Tuning an antibody against a Lokiarchaeota PCI domain protein

The target is a PCI domain-containing protein from a Candidatus Lokiarchaeota archaeon: MNPQEFVQLLNEARELMIQEKYTEAIIILENLKDLDKSNEYDYNYDLIHQLYQLDSNCKSAYHQQRILEIIKNISINKSSISLDELDKLLRDMDNLNISEDILRREVELLILRNLLDCKIEGDQLIFS

The starting binder is an antibody Fv: VH: QVQLQQPGTDLVKPGASVKLSCKASGYTFTDDIMHWVKQRPGQGLEWIGNINPASGKINQNEKFKNKATLTVDKSSSTAYMHLSSLTSEDSAVYYCAITGYDLDYWGQGTTLTVSS VL: DIVMTQSQKFMSTSVGDRVSVTCKASQNVGKYLAWYQQKPGQSPKALIYSASTRASGVPDRFTGSGSGTDFTLTISDVQSEDLTEYFCEQTYALPLTFGGGTKLEIK

In silico complex, binder last:
């Protein structure tokens, strides 16, 4: 793939992220990472840095979207949930395997940004 | 050993009110949200609403907004549903339940008969 | 409100058969769907939650499938005790709503 086609796909992934179509953006970004690993082209350092930064941002946004959906639903039936139970639900509902440290960070960011109305006490997420 | 204990039957007159009880045991009452469900003979299940015993937050089906009032008494681990202005349409089995995901505990139901 | 439709009110089957009960949601509910069994004179019992996860103590012959709007409860190797009524429930949005039910009867 020539560098101009690479940039075009990277911009397409950015546009999909703006539309909150994260799974579609991830497909493009994984393909671009595979192309980088193949060494078929010597893509410039700045472009590869942008790729991996966008990939990280996209995965974080996707994780936050799925966390919010699950919490919205589970709060109908439960007054709190452990982070371990939340991680299990992410695996069961969305096939997401997220490390405990990443999960806690994403939940804390959502609370800080007022996107999630909860408190964390130890391993418990307490709904308001 | 989770149990939700409901009275088996209640007979009331039209226009009266009734307070149905659901006594919980075998779990921490404030950990799980209590649901109330109506079932009329030959008809499906209708969700009335729920109450979070920890916060007192209520979600209620708009259909039952002026019919049912949900409360809890934390000290006795008991949920209550007050039904007002009773008519024959209120004759049904009423369940309390803690349900959803890995939870599946139902009371045996209270059969309410509103005699006209 | 999300309307849950079980188009077949009654289904005939025989012990040892495989039977499928269907449920349709009026809008996308993702995997937020549960299946219940109710025997005469008893409270409902959960069989499946999250569309396909078997509840604790439920035999392997009960399987749930589907996502979005179309859901199926499949009973393989039907037993005599399975000849009763089944309801779906969407757990995606308030108010929570149930299907009208499907009664399995002996053929």
């Amino acid at each position: 793939m020539n560098p101009q086609e690479f940039v075009q796909l990277l911009n397409e992934a950015r546009e999909l992220m703006i539309q909150e179509k994260y799974t579609e953006a991830i497909i493009i970004l994984e393909n671009l990472k595979d192309l980088d690993k193949s060494n078929e082209y010597d893509y410039n350092y700045d472009l590869i840095h942008q790729l991996y930064q966008l990939d990280s941002n996209c995965k974080s946004a996707y994780h936050q979207q799925r966390i919010l959906e699950i919490i919205k639903n589970i709060s109908i039936n439960k007054s709190s949930i452990s982070l371990d139970e939340l991680d299990k639900l992410l695996r069961d509902m969305d096939n997401l395997n997220i490390s405990e440290d990443i999960l806690r960070r994403e939940v804390e960011l959502l609370i800080l940004r007022n996107l999630l109305d909860c408190k964390i006490e130890g391993d418990q997420l307490i709904f308001s | 050993q989770v149990q939700l204990q409901q009275p088996g039957t209640d007979l009331v007159k039209p226009g009266a009110s009734v307070k149905l009880s659901c006594k919980a045991s075998g779990y921490t009452f404030t950990d799980d949200i209590m649901h109330w469900v109506k079932q009329r003979p030959g008809q499906g299940l209708e969700w009335i609403g729920n109450i979070n015993p920890a916060s007192g937050k209520i979600n209620q089906n708009e259909k039952f907004k002026n019919k049912a009032t949900l409360t809890v008494d934390k000290s006795s681990s008991t949920a209550y549903m007050h039904l007002s202005s009773l008519t024959s349409e209120d004759s049904a089995v009423y369940y309390c339940a803690i349900t959803g995901y890995d939870l599946d505990y139902w009371g045996q139901g209270t059969t309410l008969t509103v005699s006209s | 409100d999300i309307v849950m439709t079980q188009s077949q009110k009654f289904m005939s089957t025989s012990v040892g058969d495989r039977v499928s009960v269907t449920c349709k949601a009026s809008q996308n509910v993702g995997k937020y769907l549960a299946w219940y069994q109710q025997k005469p004179g008893q409270s409902p019992k959960a069989l499946i939650y999250s569309a396909s996860t078997r509840a604790s103590g439920v035999p392997d012959r009960f399987t749930g499938s589907g996502s979005g709007t179309d859901f199926t409860l499949t009973i393989s190797d039907v037993q005599s005790e399975d000849l009763t009524e089944y309801f779906c429930e969407q757990t995606y949005a308030l108010p929570l709503t149930f299907g009208g039910g499907t009664k399995l009867e002996i053929k």

The site spans a target helix carrying E69, N73, I74, I76 and N77, a loop holding K78 and S79, and another helix bearing E85, L89 and M93. Antibody residues are marked VH or VL and numbered sequentially along each chain; unmarked residues are the target's. Every structure and binding effect here comes from computation, not experiment. Each mutant is built on and compared with the current lead, initially the starting antibody.

1. Would VH D31E with VL L94V strengthen the grip on the target? Prediction: no, binding stays roughly where it was. VH E31 still hydrogen-bonds to S79 but loses the backbone-to-backbone link, while the smaller VL V94 still rests against I76. Neither swap is kept.

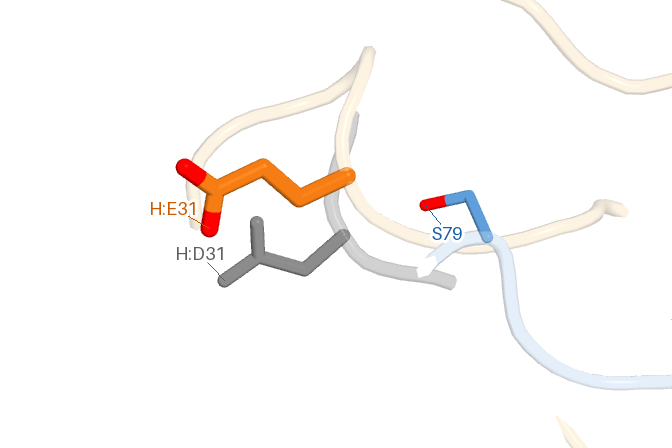
VH D31E beside target S79, with the old side chain gray, the new one orange and target residues blue. The close-ups each come from a single predicted structure, whose polar contacts are dashed; some don't hold up in repeat predictions, and the text doesn't count them.

2. A quick check on VH D31E with VH Y101F: gain, loss, or wash? Prediction: a wash. Without its hydroxyl, the VH 101 ring still meets hydrophobic I74 and L89 and adds N73. The backbone bonds from VH 31 to S79 and VH I33 to N77 go, perhaps offsetting that. The current lead stays.

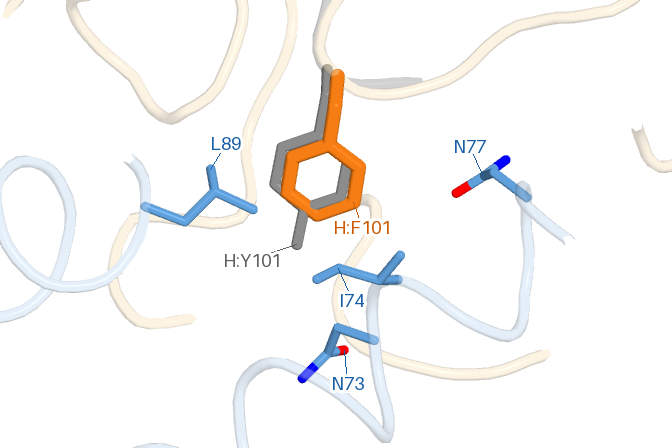
VH Y101F with target N73, I74, N77 and L89.

3. Judge VL K31Y with VL T91F: does binding drop? Prediction: yes, it drops. VL Y31 lies against M93 as the lysine did. VL F91, however, loses the backbone hydrogen bond to N73 and only grazes the helix, and VH I33 loses its bond to N77. The ring may be too bulky here. Both swaps are discarded.

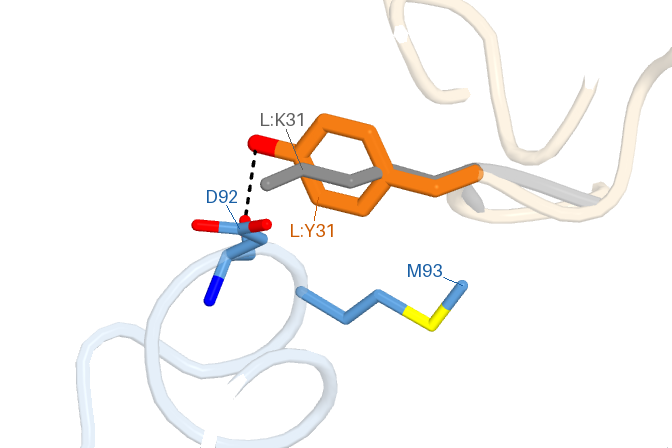
VL K31Y near target D92 and M93, with the old binder laid onto the new pose.

4. Would VH I33V with VL Y92R tighten the grip? Prediction: yes, it strengthens binding. VH V33 retains its contacts with N77 and K78 and adds I76. In CDR-L3, a tyrosine that skimmed E69 and N73 becomes an arginine salt-bridged to E69, though near the positive R66. That bridge plausibly helps, but neither swap is tested alone. This mutant becomes the current lead.

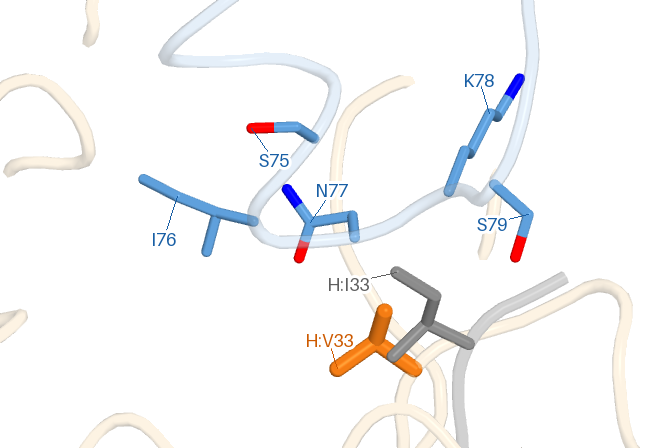
VH I33V with target I76, N77 and K78.

5. Is VH N50Q with VL R92S a gain, a loss, or a wash? Prediction: a large loss. VH Q50 still hydrogen-bonds to the I76 backbone, but VL S92 is short and uncharged, and the E69 salt bridge disappears. That is the likeliest cause, although the longer glutamine may also fit poorly. Neither is kept.

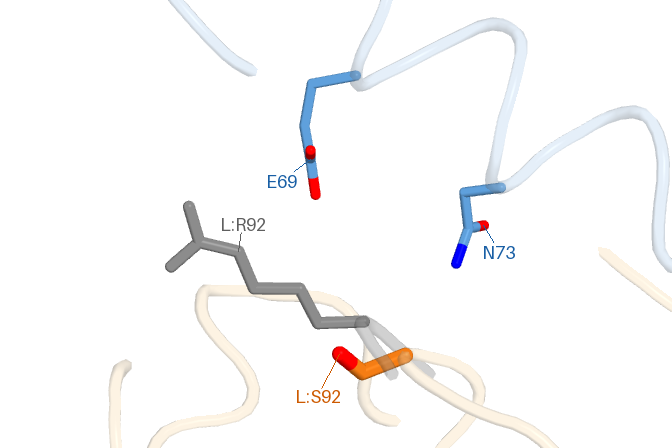
VL R92S with target E69 and N73.

6. Judge VH H35T with VL L94Y: does binding fall? Prediction: yes, steeply. VH H35 hydrogen-bonds to N77, which the shorter threonine scarcely reaches. VL Y94 still touches I76, and a new bond from the VH T99 backbone to N77 does not rescue the pair. The histidine probably matters, though the tyrosine may share the blame. The current lead stands.

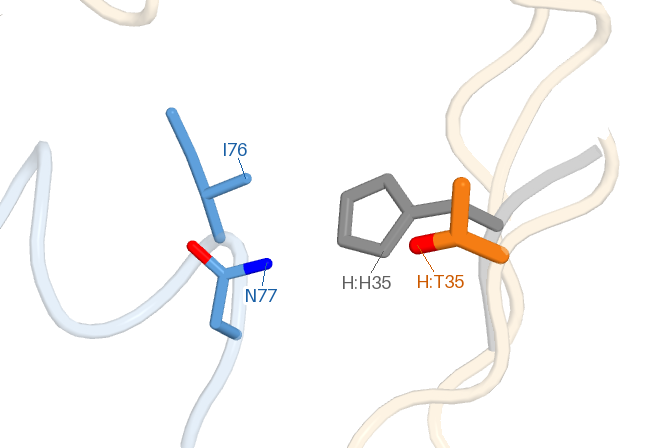
VH H35T with target I76 and N77.

7. Would VL T91V with VL L94V improve the hold? Prediction: no, it weakens the grip. The backbone bond to N73 and the contact with I76 both survive, so the contacts do not explain the decline. Since VL L94V was tolerated in mutant 1, suspicion falls on the lost VL 91 hydroxyl. Both swaps are dropped.

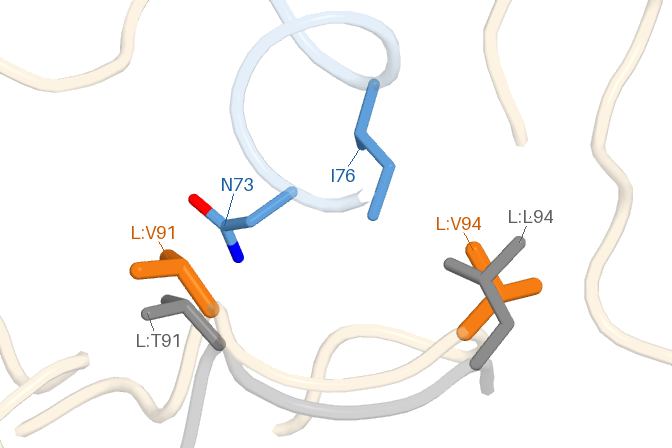
VL T91V and VL L94V with target N73 and I76.

8. Now VH Y101F with VL L96E: gain, loss, or wash? Prediction: a loss. VH F101 again adds N73 to I74 and L89. VL 96 only brushes I76 before and after, but now brings a charge near that hydrophobic side chain without a salt bridge. As the phenylalanine was tolerated earlier, the glutamate is the likelier cost. Neither is kept.

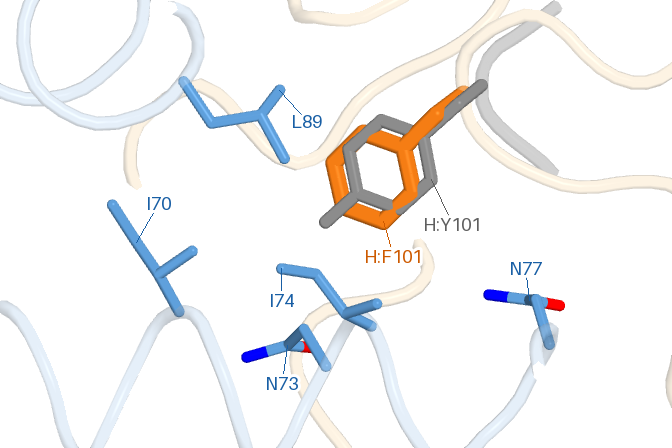
VH Y101F with target I70, N73, I74 and L89.

9. Judge VH T99D with VL L94F: does binding drop? Prediction: yes, it drops. VH D99 sits more closely against N77, VL F94 stays on I76, and VH D32 gains a salt bridge to K78. However, VL K31 loses a hydrogen bond to the D92 backbone. These mixed changes give no clear explanation, and the current lead remains.

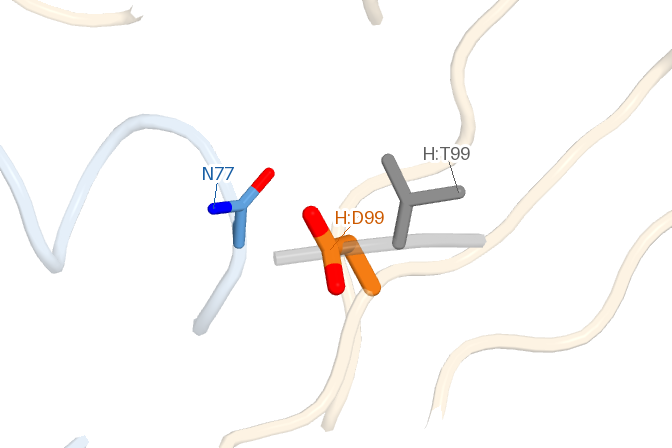
VH T99D beside target N77.

10. Would VH Y101H with VL T91S strengthen binding? Prediction: no, it stays about level. The more polar VH H101 keeps I74 and trades L89 for a hydrogen bond to N73. VL S91 preserves the backbone bond to N73 and, unlike valine or phenylalanine, retains a hydroxyl, which may be why it is tolerated. Neither swap advances.

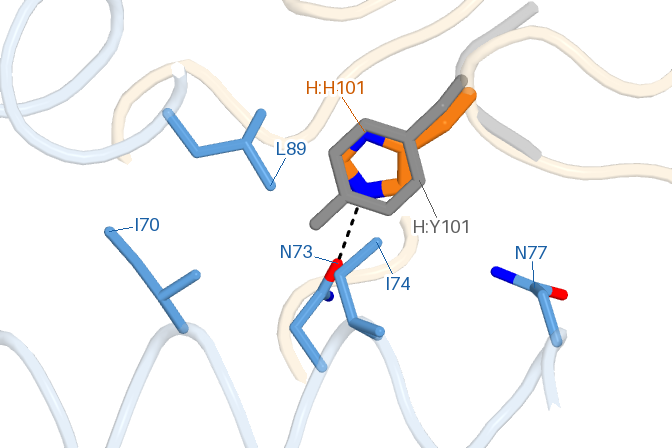
VH Y101H with target N73, I74 and L89.

11. What about VH Y101F with VL G30H: gain, loss, or wash? Prediction: a gain. VH F101 makes its familiar contacts with N73, I74 and L89. In CDR-L1, a glycine with no lasting contact becomes a histidine that hydrogen-bonds to D94 and the M93 backbone. Earlier phenylalanine mutants brought no gain, so these new bonds probably contribute most. Both swaps enter the current lead.

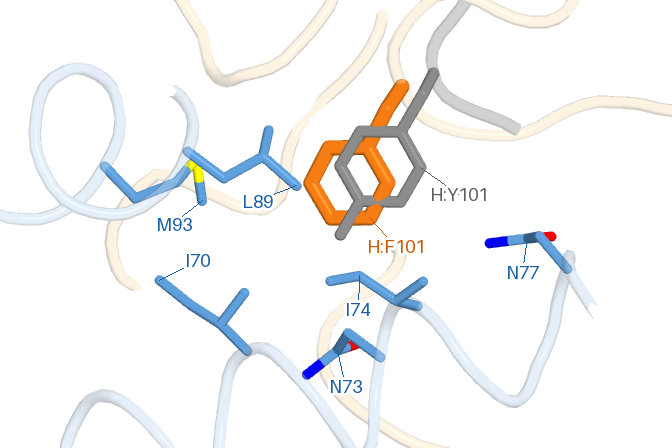
VH Y101F with target N73, I74, L89 and M93.

12. Judge VL S50Y with VL A93S: does binding drop? Prediction: no, it holds steady. Where serine hardly reached M93, VL Y50 covers L89 and M93 and hydrogen-bonds to N73. VL 93 stays out of contact. VH D32 gains a bridge to K78, while VH F101 lets go of N73. The added contacts bring no clear benefit, and neither swap is kept.

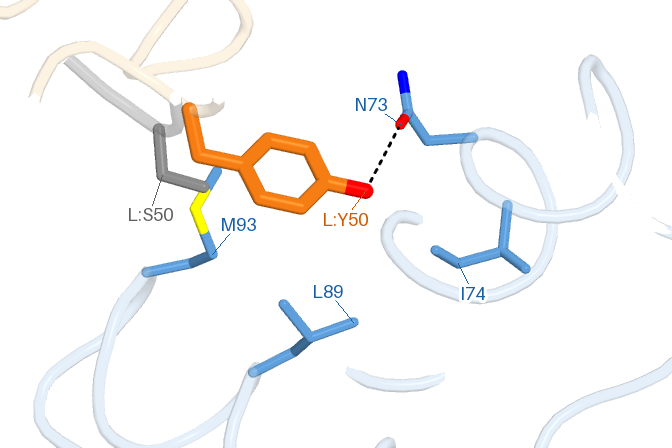
VL S50Y with target N73, L89 and M93.

13. Would VH S55T with VL S50T firm up the grip? Prediction: no, binding is much the same. VH T55, previously out of contact, just grazes the target's terminal S128, and VL T50 settles closer against M93. Such small additions seem to matter little, and the current lead is unchanged.

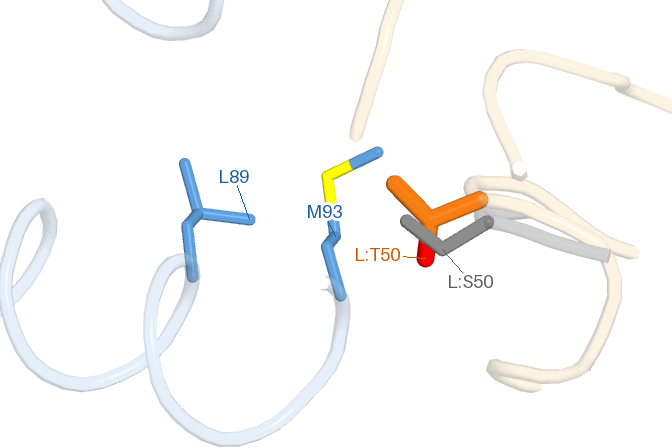
VL S50T with target L89 and M93.

14. A quick check on VH S55N with VL Y32L: gain, loss, or wash? Prediction: a large loss. VH N55 gains a hydrogen bond to the S128 backbone, and VL L96 closes on I76. But VL Y32 spanned E69, N73 and M93, and leucine no longer reaches E69. Losing that broad ring probably outweighs the additions. Both swaps are discarded.

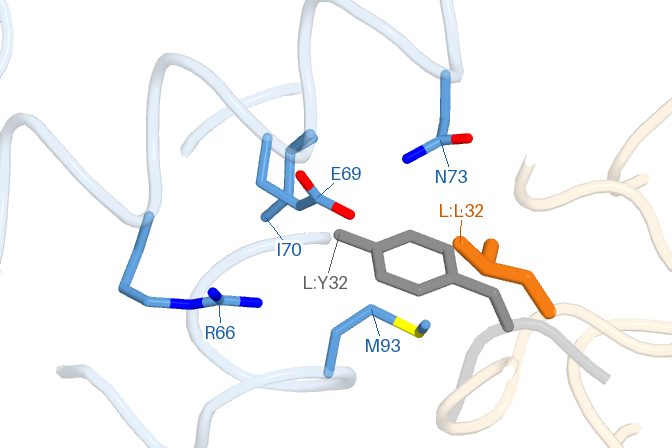
VL Y32L with target E69, N73 and M93.

15. Judge VH L103D with VL S50Y: does binding drop? Prediction: no, it climbs. VL Y50 again covers L89 and M93, while VH D103 gives up leucine's contact with K78 and has no steady partner. VH F101 shifts from N73 and L89 to K78, VH D32 replaces VH D102 as the salt-bridge partner of K78, and VH T99 closes on N77. Since VL S50Y brought no gain in mutant 12, the aspartate may help indirectly through this rearrangement. Both swaps are kept.

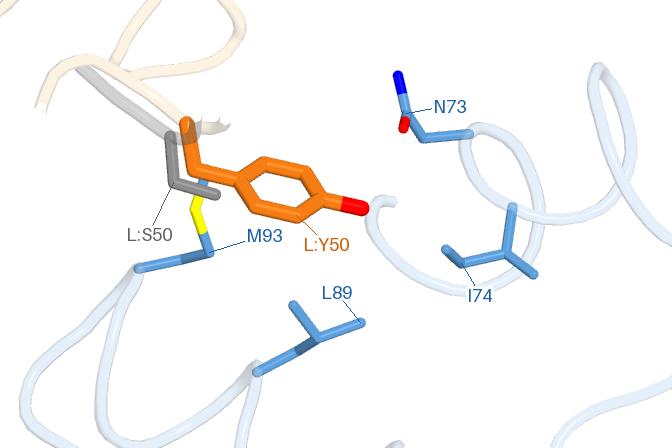
VL S50Y with target N73, I74, L89 and M93.

Mutant 15 is the best design overall, carrying VH I33V, Y101F and L103D with VL G30H, S50Y and Y92R. It is predicted to bind far better than the start, through a confidently modelled interface: VH: QVQLQQPGTDLVKPGASVKLSCKASGYTFTDDVMHWVKQRPGQGLEWIGNINPASGKINQNEKFKNKATLTVDKSSSTAYMHLSSLTSEDSAVYYCAITGFDDDYWGQGTTLTVSS VL: DIVMTQSQKFMSTSVGDRVSVTCKASQNVHKYLAWYQQKPGQSPKALIYYASTRASGVPDRFTGSGSGTDFTLTISDVQSEDLTEYFCEQTRALPLTFGGGTKLEIK

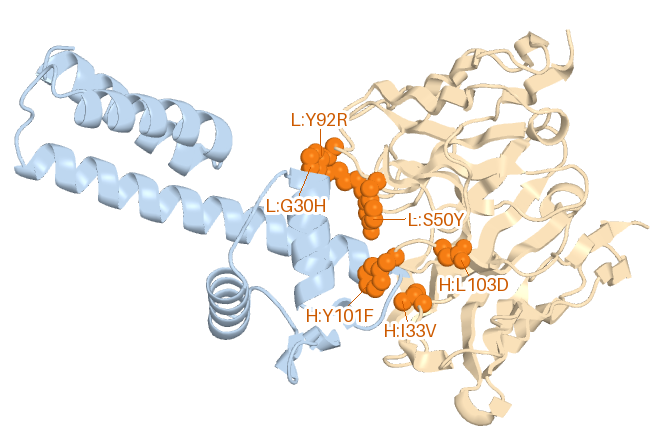
The whole final complex, with the target pale blue, the binder pale orange and side chains that differ from the start as orange spheres.

What does this target want? Around I76 through S79, the predictions favor hydrogen bonds from the VH 30, 31 and 33 backbones and from VH H35, N50 and N52, with compact hydrophobic side chains at VH 33 and VL 94. They favor opposite charges for the target's charged residues: VL R92 for E69 and VH D32 for K78. Rings suit the helical surfaces, with VH F101 on I74, VL Y32 across E69, N73 and M93, VL Y50 over L89 and M93, and VL H30 bonding to M93 and D94. VL 91 appears to prefer a small side chain with a hydroxyl.

Because the swaps come in pairs, individual blame is uncertain. Still, the predictions argue most strongly against mutants that shorten VL R92, VH H35 or VL Y32, and also against those with an aromatic at VL 94, a residue lacking a hydroxyl at VL 91, or an acid at VL 96.